# Fitting a minibinder to a lipoprotein's strands and loops

This site poses a mixed chemical problem. Its strands carry small and nonpolar side chains, with acidic and basic residues close by. A binder has to cover the nonpolar surface while accommodating the charges and exposed backbone around it.

The target is an ABC-type transport auxiliary lipoprotein component domain-containing protein from Rhodobacterales, possibly just one domain of it. The starting design is a 63-residue minibinder that presents two helices and their connecting loop.

Target sequence: MKPIAALLIATALWGCAGDPARVVVAPETSTMTVRTTARSVEIKEVSLPAYAKEDKIALQNADGSVTSLEDSIWADEPERAMTNALVRNLTAITGRQIAASPWPLRGFPDAELSVRVEQMLVQAGAGLLLTGQYAVGFESGAGQIKPFSITVPVSATDQNGVAQAHDAAWRQLAERIAKDL

Starting design: MSKNIFSKEELELMLEAVQAEEDAYDEYTKEQGDYSSESFEEYFYVSQQFISIKFKLMRMKNQ

Folding the sequences together gives this model.
Amino acid sequence: MKPIAALLIATALWGCAGDPARVVVAPETSTMTVRTTARSVEIKEVSLPAYAKEDKIALQNADGSVTSLEDSIWADEPERAMTNALVRNLTAITGRQIAASPWPLRGFPDAELSVRVEQMLVQAGAGLLLTGQYAVGFESGAGQIKPFSITVPVSATDQNGVAQAHDAAWRQLAERIAKDL
Amino acid sequence: MSKNIFSKEELELMLEAVQAEEDAYDEYTKEQGDYSSESFEEYFYVSQQFISIKFKLMRMKNQ
């Protein structure tokens, strides 16, 4: 009996994994309205920690280890997706000209927003944790840095529940940021 | 108000150079993976300098 047949069977089984589901950060936006001093805001691409900027969706297990949601990937690069979530939400909240870098209009925006995420994790049996800092710099030279810590419930540890939780967390972050624009 | 000594073309090139350096700085700090508040405060201080420079150059260009 040749061992080649056993090897081919093993490799065939390994190669039969299906395509992962593609997870989209949902388009539902904030209904909050905030007046802002800045009439235009450029959003630098959001900075995510290494485990969160991969195409796989990070989960934290009860033992503290970080793994990935099975059979699922982000539909877009997560840093771009979360930047776009901020653009959509801040536009809806402020009614101002909000755009991701590079700035698409003539001249410069009144303000620049930077967001650096420390943690973005779905925690088993709890929720999505979103922590970090944001900074707003104005053309006047004024500005501020604020930390954030947001926890939102995850209805189910599946593609839809995870997507909804990320959407809610980034909407809440946009609502906080809008008050400082 | 004093006249600026640079042409519009020179100011455009200066703005492009400052923007390129700011973009490189943003990428550099992102790639370092240091998420401490001290690191972010330093990043913000430098970022404000880039914002100030670009604003001054744009104002000169529009004179």

Every structure and every gain, loss or tie here is computed, not measured. Each trial mutates the incumbent, the best design so far, and is compared with it. Residues belong to the binder unless marked as the target's.

## Trial 1: Lys30 to Arg, Phe44 to Gly

In which direction does this pair push binding?

Result: Downward, by prediction. In the incumbent, Lys30 on helix 1 forms salt bridges with target Glu45 and Glu79. Phe44 on helix 2 covers target Ala135, Val136, Gly137, Gly143, Gln144 and Ile145. The variant has no reliable pose. Arginine keeps the charge while glycine removes the whole ring, so lost packing is the likelier cause.

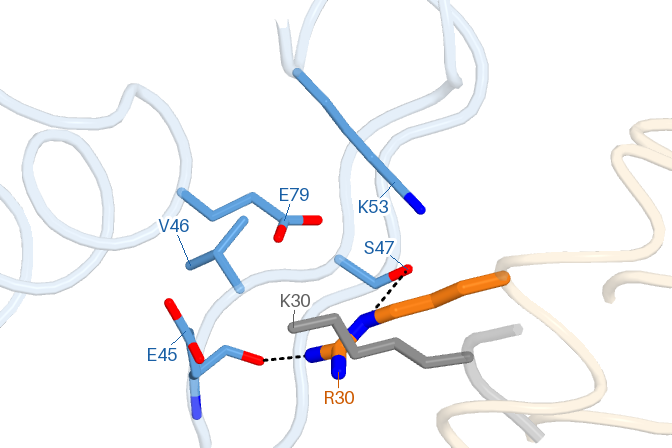
Lys30 to Arg near target Glu45, Ser47 and Glu79, with the old side chain gray, the new one orange and target residues blue. The close-ups each come from a single predicted structure, whose polar contacts are dashed; a bond that most other predictions lack is treated as absent in the text.

## Trial 2: Tyr35 to Trp, Glu41 to Asp, Phe44 to Tyr

Could these mutations weaken the interaction?

Result: Yes, they are predicted to weaken it. Tyr35, in the loop, hydrogen-bonds to the backbone of target Leu48 and rests against target Pro49 and Arg116. Glu41 on helix 2 touches target Ile145. The variant cannot be placed confidently, so a bulkier loop residue, a shorter acid and an added hydroxyl all remain suspects.

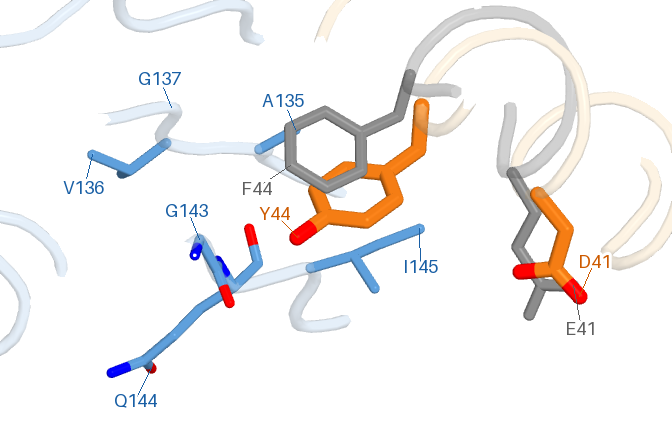
Phe44 to Tyr and Glu41 to Asp beside target Ala135, Gly137 and Ile145.

## Trial 3: Glu41 to Gln, Phe44 to Thr

Is this variant worth synthesizing for tighter binding?

Result: No, it is expected to bind worse. Its pose is uncertain. Glutamine preserves the reach of Glu41, but threonine is probably too short to cover the patch under Phe44.

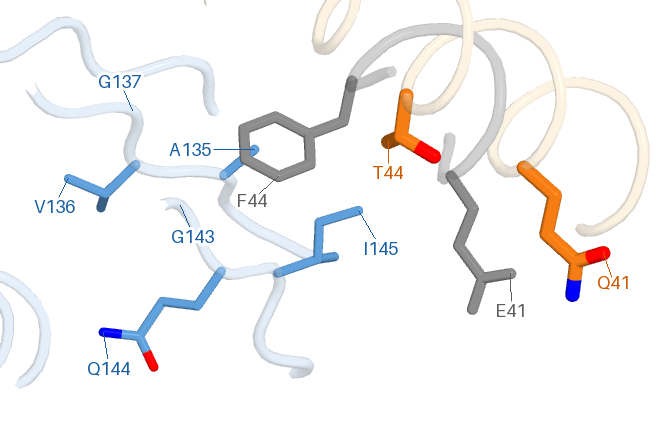
Phe44 to Thr and Glu41 to Gln near target Ala135, Gly143 and Ile145.

## Trial 4: Asp23 to Asn

Would this variant be preferred over the incumbent?

Result: No, predicted binding is about the same. Asp23 on helix 1 only grazes target Lys44, and Asn23 makes no lasting contact. This charge seems to contribute little, and the incumbent stays.

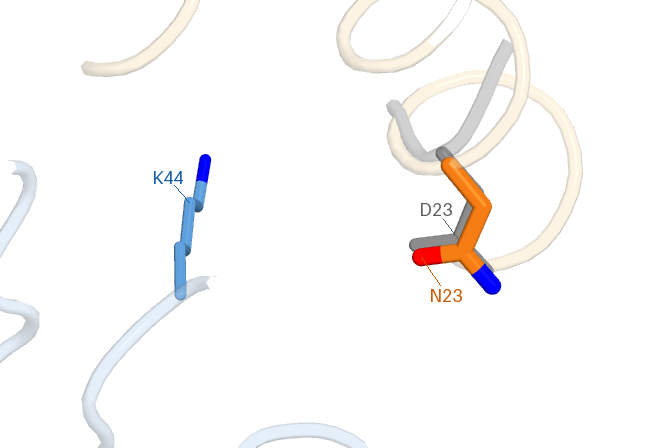
Asp23 to Asn near target Lys44.

## Trial 5: Asp26 to Glu, Phe44 to Leu

Would you expect these mutations to help the binder engage?

Result: No, they should hinder it, according to the prediction. Asp26 on helix 1 forms a salt bridge with target Lys44. Glutamate lengthens that acid, while leucine replaces a flat ring with a smaller, branched group. Either could spoil the fit, and no dependable pose emerges to tell which.

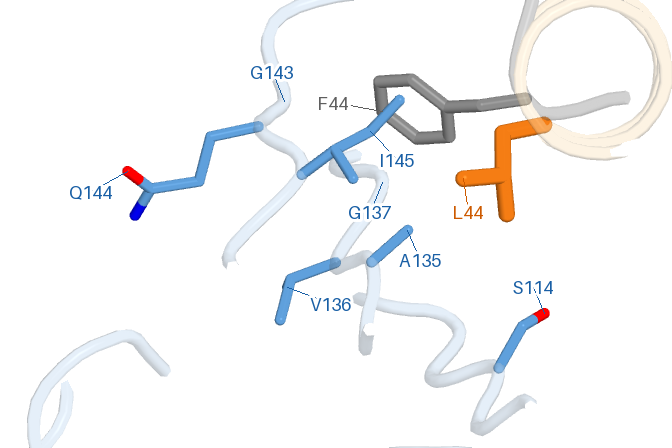
Phe44 to Leu beside target Ala135, Gly137 and Ile145.

## Trial 6: Lys30 to Thr, Phe44 to His

If I introduce this pair, does binding go down?

Result: Yes, predicted binding drops sharply. The model settles on no clear arrangement. Threonine gives up the charge that pairs with target Glu45 and Glu79, and histidine brings a polar ring to a largely nonpolar patch. Both may contribute.

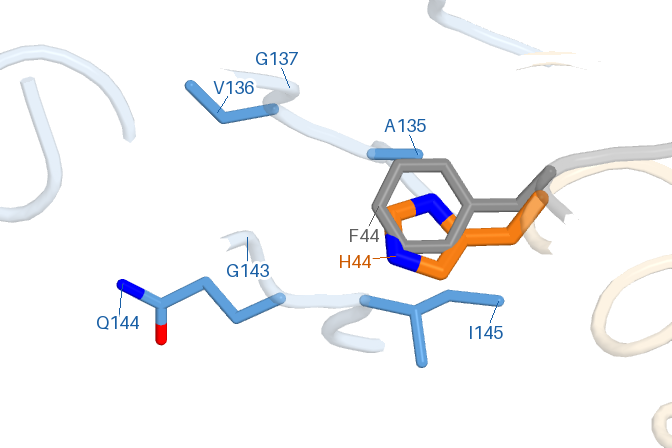
Phe44 to His near target Val136, Gly137 and Ile145.

## Trial 7: Lys30 to Ser, Tyr35 to Ile, Phe44 to Tyr

Which way do these mutations move binding?

Result: Far downward, in the model. The variant lacks a trustworthy pose. Serine cannot form the Lys30 salt bridges, isoleucine lacks the Tyr35 hydroxyl, and Tyr44 adds a polar tip that may need a partner. Their separate costs are unknown.

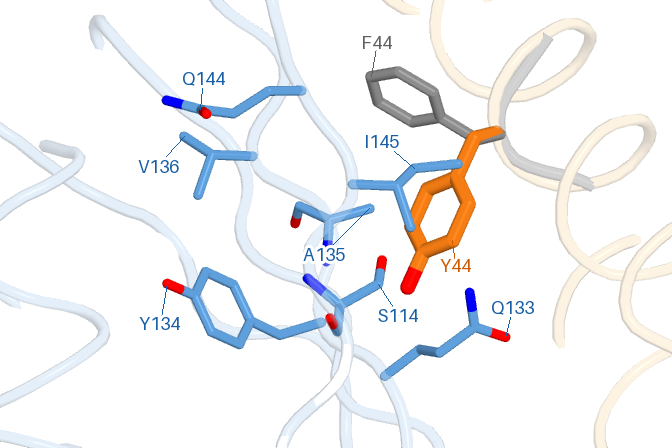
Phe44 to Tyr, laid onto the earlier design's pose, near target Ala135, Val136 and Ile145.

## Trial 8: Lys30 to Tyr, Ile51 to His

Might this pair weaken the interaction?

Result: Yes, the predicted weakening is large. Ile51 on helix 2 sits against target Glu112 and Gly137. Even with Phe44 intact, the variant's placement is unresolved. Histidine may fit poorly there, and tyrosine forfeits the charge at position 30.

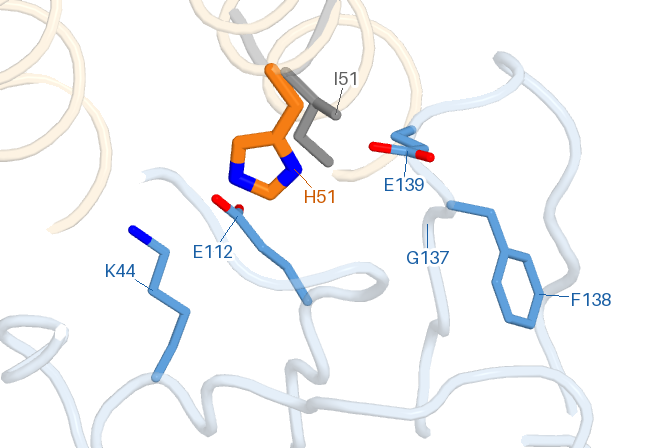
Ile51 to His, laid onto the earlier design's pose, near target Glu112, Gly137 and Glu139.

## Trial 9: Tyr35 to Asn, Phe55 to His

Is this variant worth making if the goal is tighter binding?

Result: Yes, it is predicted to bind far better and becomes the incumbent. Asn35 trades tyrosine's bond to target Leu48 for hydrogen bonds to target Ser47 and the backbones of target Ser47 and Val117, while still touching target Arg116. On helix 2, His55 keeps phenylalanine's contact with target Glu139 and adds a hydrogen bond.

Target Arg116 loses a backbone hydrogen bond from Asp34 but gains a hydrogen bond with Thr29 and packing from Tyr43. Both mutations plausibly suit their polar surroundings, though neither is tested alone.

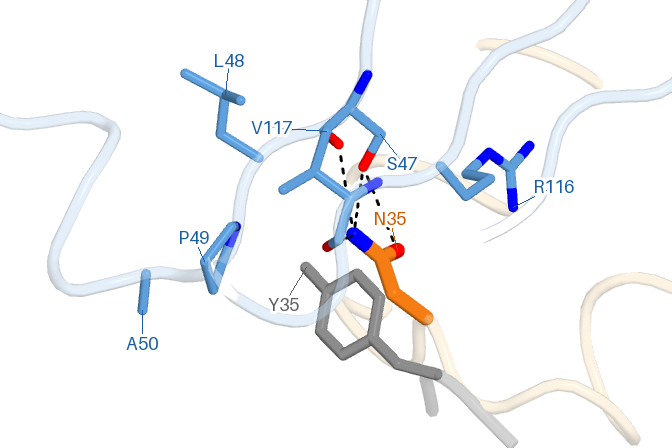
Tyr35 to Asn among target Ser47, Pro49, Arg116 and Val117.

## Trial 10: Glu22 to Lys, Glu41 to Arg

Would this variant be preferred for engaging the target?

Result: Yes, it is modelled to bind better, and both mutations carry forward. Glu22 on helix 1 pairs with target Lys44 but lies near the like-charged target Glu112. Lys22 reverses this, bridging to Glu112 while sitting near Lys44. Arg41 touches target Ile145 as glutamate does.

Lys54 loses its own bridge to target Glu112, and Ile51 leaves target Gly137. Asp26 gains a backbone hydrogen bond to target Arg116 but comes near target Glu112. These trade-offs offer no single explanation for the gain.

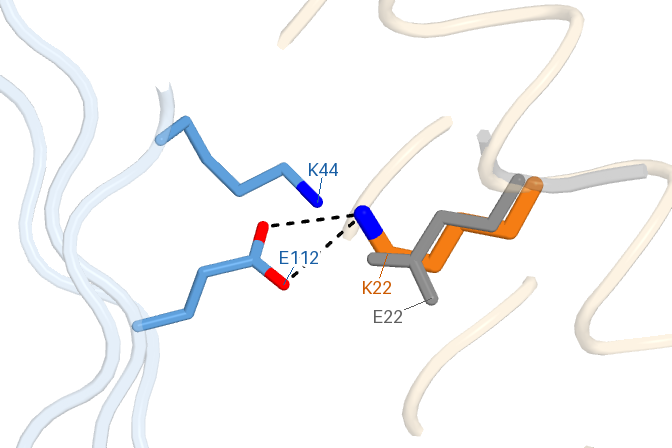
Glu22 to Lys near target Lys44 and Glu112.

## Trial 11: Thr29 to Asp, Met58 to Leu

Should these mutations help engagement?

Result: No, they are expected to hinder it. On helix 1, Asp29 replaces threonine's hydrogen bond to target Arg116 with a salt bridge. On helix 2, Leu58 meets target Phe108 as methionine does. However, Asp26 loses its backbone bond to target Arg116, and Lys30 stops packing against target Glu45 and Ser47. These losses may outweigh the new ion pair.

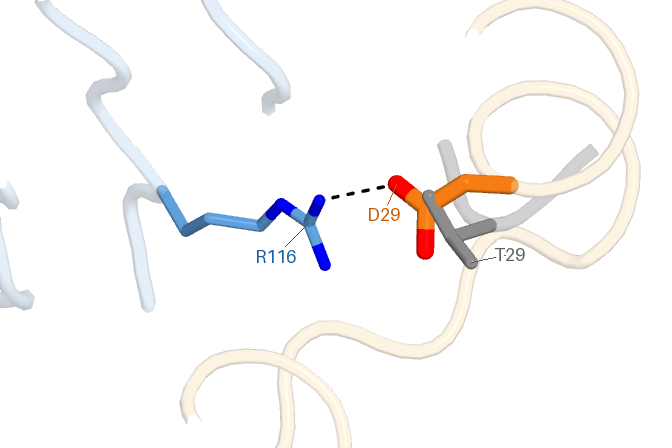
Thr29 to Asp beside target Arg116.

## Trial 12: Lys54 to Arg

If I introduce this mutation, does binding drop?

Result: No, predicted binding rises, and Arg54 joins the incumbent. Both side chains reach from helix 2 to target Phe108, so the contacts do not explain the gain. Arginine's flat, charged end may lie more favorably against the aromatic ring.

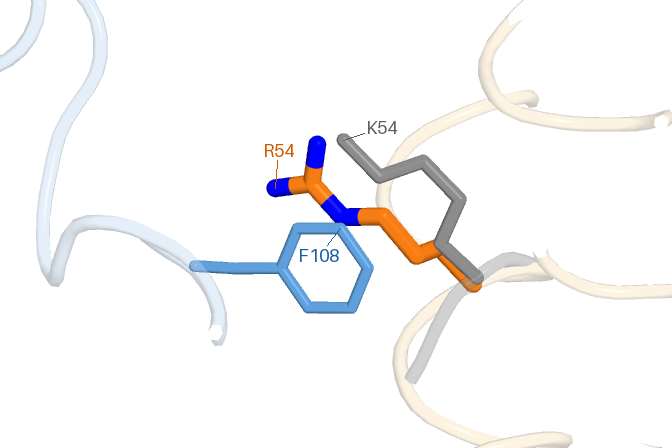
Lys54 to Arg beside target Phe108.

## Trial 13: Phe44 to Leu, Ile51 to Thr

In which direction do these mutations push binding?

Result: Downward, as computed. Leu44 keeps target Ala135 and Ile145 but loses the rest of phenylalanine's patch. Ile51 rests on target Glu112 and Glu139, whereas Thr51 merely brushes target Phe138 and Glu139. Hydrogen bonds from Asp26 to target Arg116 and from the binder's Ser47 to target Glu112 also vanish. Thinner packing is a plausible cause.

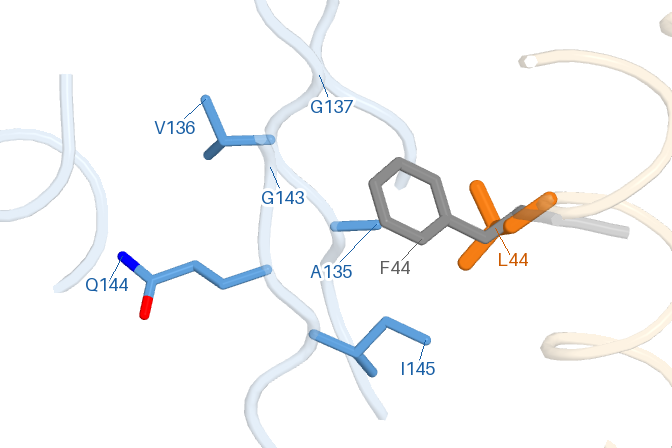
Phe44 to Leu near target Ala135, Gly143 and Ile145.

## Trial 14: Phe44 to Tyr, Arg54 to Glu

Could this pair weaken the interaction?

Result: Yes, greatly, by prediction. No convincing pose remains. Tyrosine's hydroxyl may crowd the Phe44 patch, while glutamate puts a negative charge by target Phe108, with the acidic target Glu112 nearby.

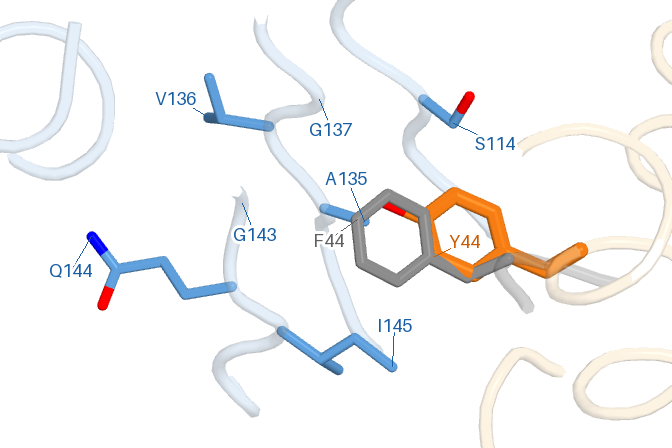
Phe44 to Tyr, laid onto the earlier design's pose, near target Ala135, Gly137 and Ile145.

## Trial 15: Leu15 to Ile, Thr29 to Tyr, Ile51 to Val

Is this variant worth synthesizing?

Result: Yes, it is expected to bind better, and all three mutations are kept. Ile15 on helix 1 preserves leucine's contact with target Phe108. Tyr29 gives up the hydrogen bond to target Arg116 and only skims target Ser47. Val51 leaves target Glu112 but stays on target Glu139.

Gln19 now reaches target Phe108, and Asn35 adds packing on target Pro49 and a backbone bond to target Arg116. Asp26 loses its backbone bond to that arginine, and both Asp26 and Lys30 lose some packing. The benefit may come from a resettled interface.

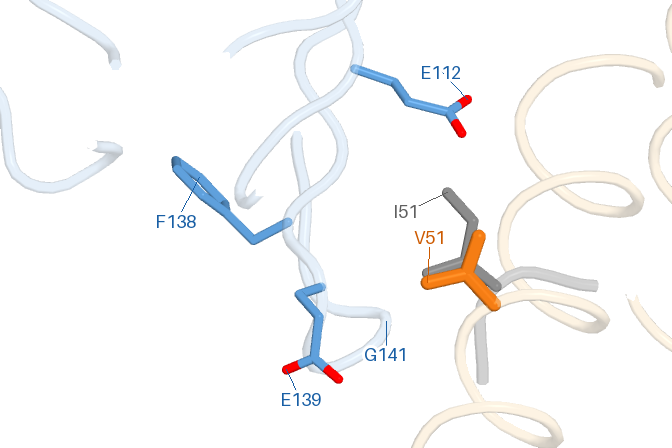
Ile51 to Val near target Glu112, Phe138 and Glu139.

## Trial 16: Lys30 to Tyr, Arg54 to His

Would this variant be preferred over the incumbent?

Result: No, the incumbent is predicted to bind better. Lys30 by now has only slight contact with target Glu45. Tyr30 leans on target Lys44, and His54 still meets target Phe108. Yet Ile15 leaves that ring, and Asn35 loses target Pro49 and its bond to the backbone of target Ser47. These indirect losses may explain the decline.

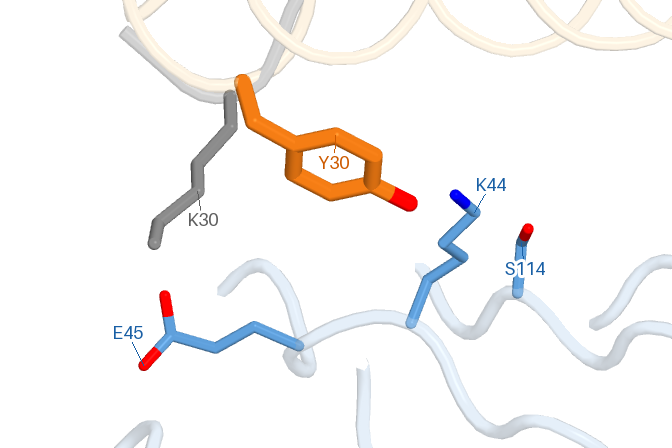
Lys30 to Tyr near target Lys44, Glu45 and Ser114.

## The final design

The best design comes from trial 15, with a confidently modelled interface and far better predicted binding than the start. It carries Ile15, Lys22, Tyr29, Asn35, Arg41, Val51, Arg54 and His55.

Final sequence: MSKNIFSKEELELMIEAVQAEKDAYDEYYKEQGDNSSESFREYFYVSQQFVSIRHKLMRMKNQ

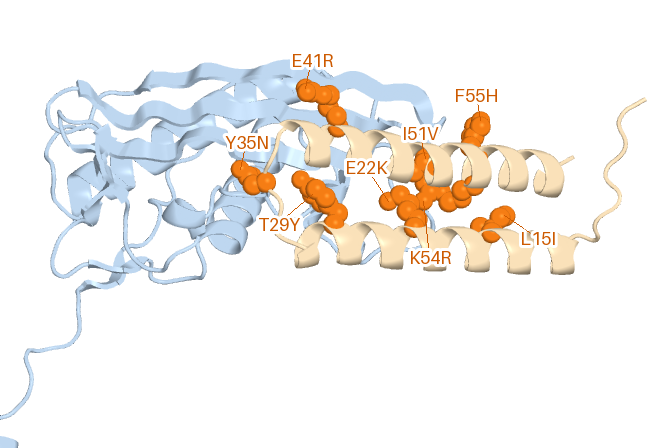
The final complex, with the target pale blue, the binder pale orange and side chains that differ from the start as orange spheres.

## What this target wants

The predictions favor phenylalanine at position 44, covering the patch around target Ala135, Gly137 and Ile145. Every variant replacing it fares worse, though each also carries another mutation. Phe40 packs on the adjoining strand surface but is never varied.

Around this core, they favor polar side chains with matching partners: Asn35 by target Ser47 and Val117, His55 by target Glu139, and Gln48 along the backbone of target Phe138, Gly141 and Ala142. Lys22 pairs with target Glu112, and Asp26 with target Lys44. Position 51 appears to suit a compact nonpolar side chain such as valine. Ile15, Gln19, Arg54 and Met58 gather on target Phe108, and Arg54 is the only gain traced to a single mutation.

The predictions argue against smaller or more polar residues at 44 and, less firmly, against polar residues at 51 or replacing Lys30 or Arg54. They also caution against judging a mutation by one new salt bridge, since neighboring contacts can be lost in the exchange.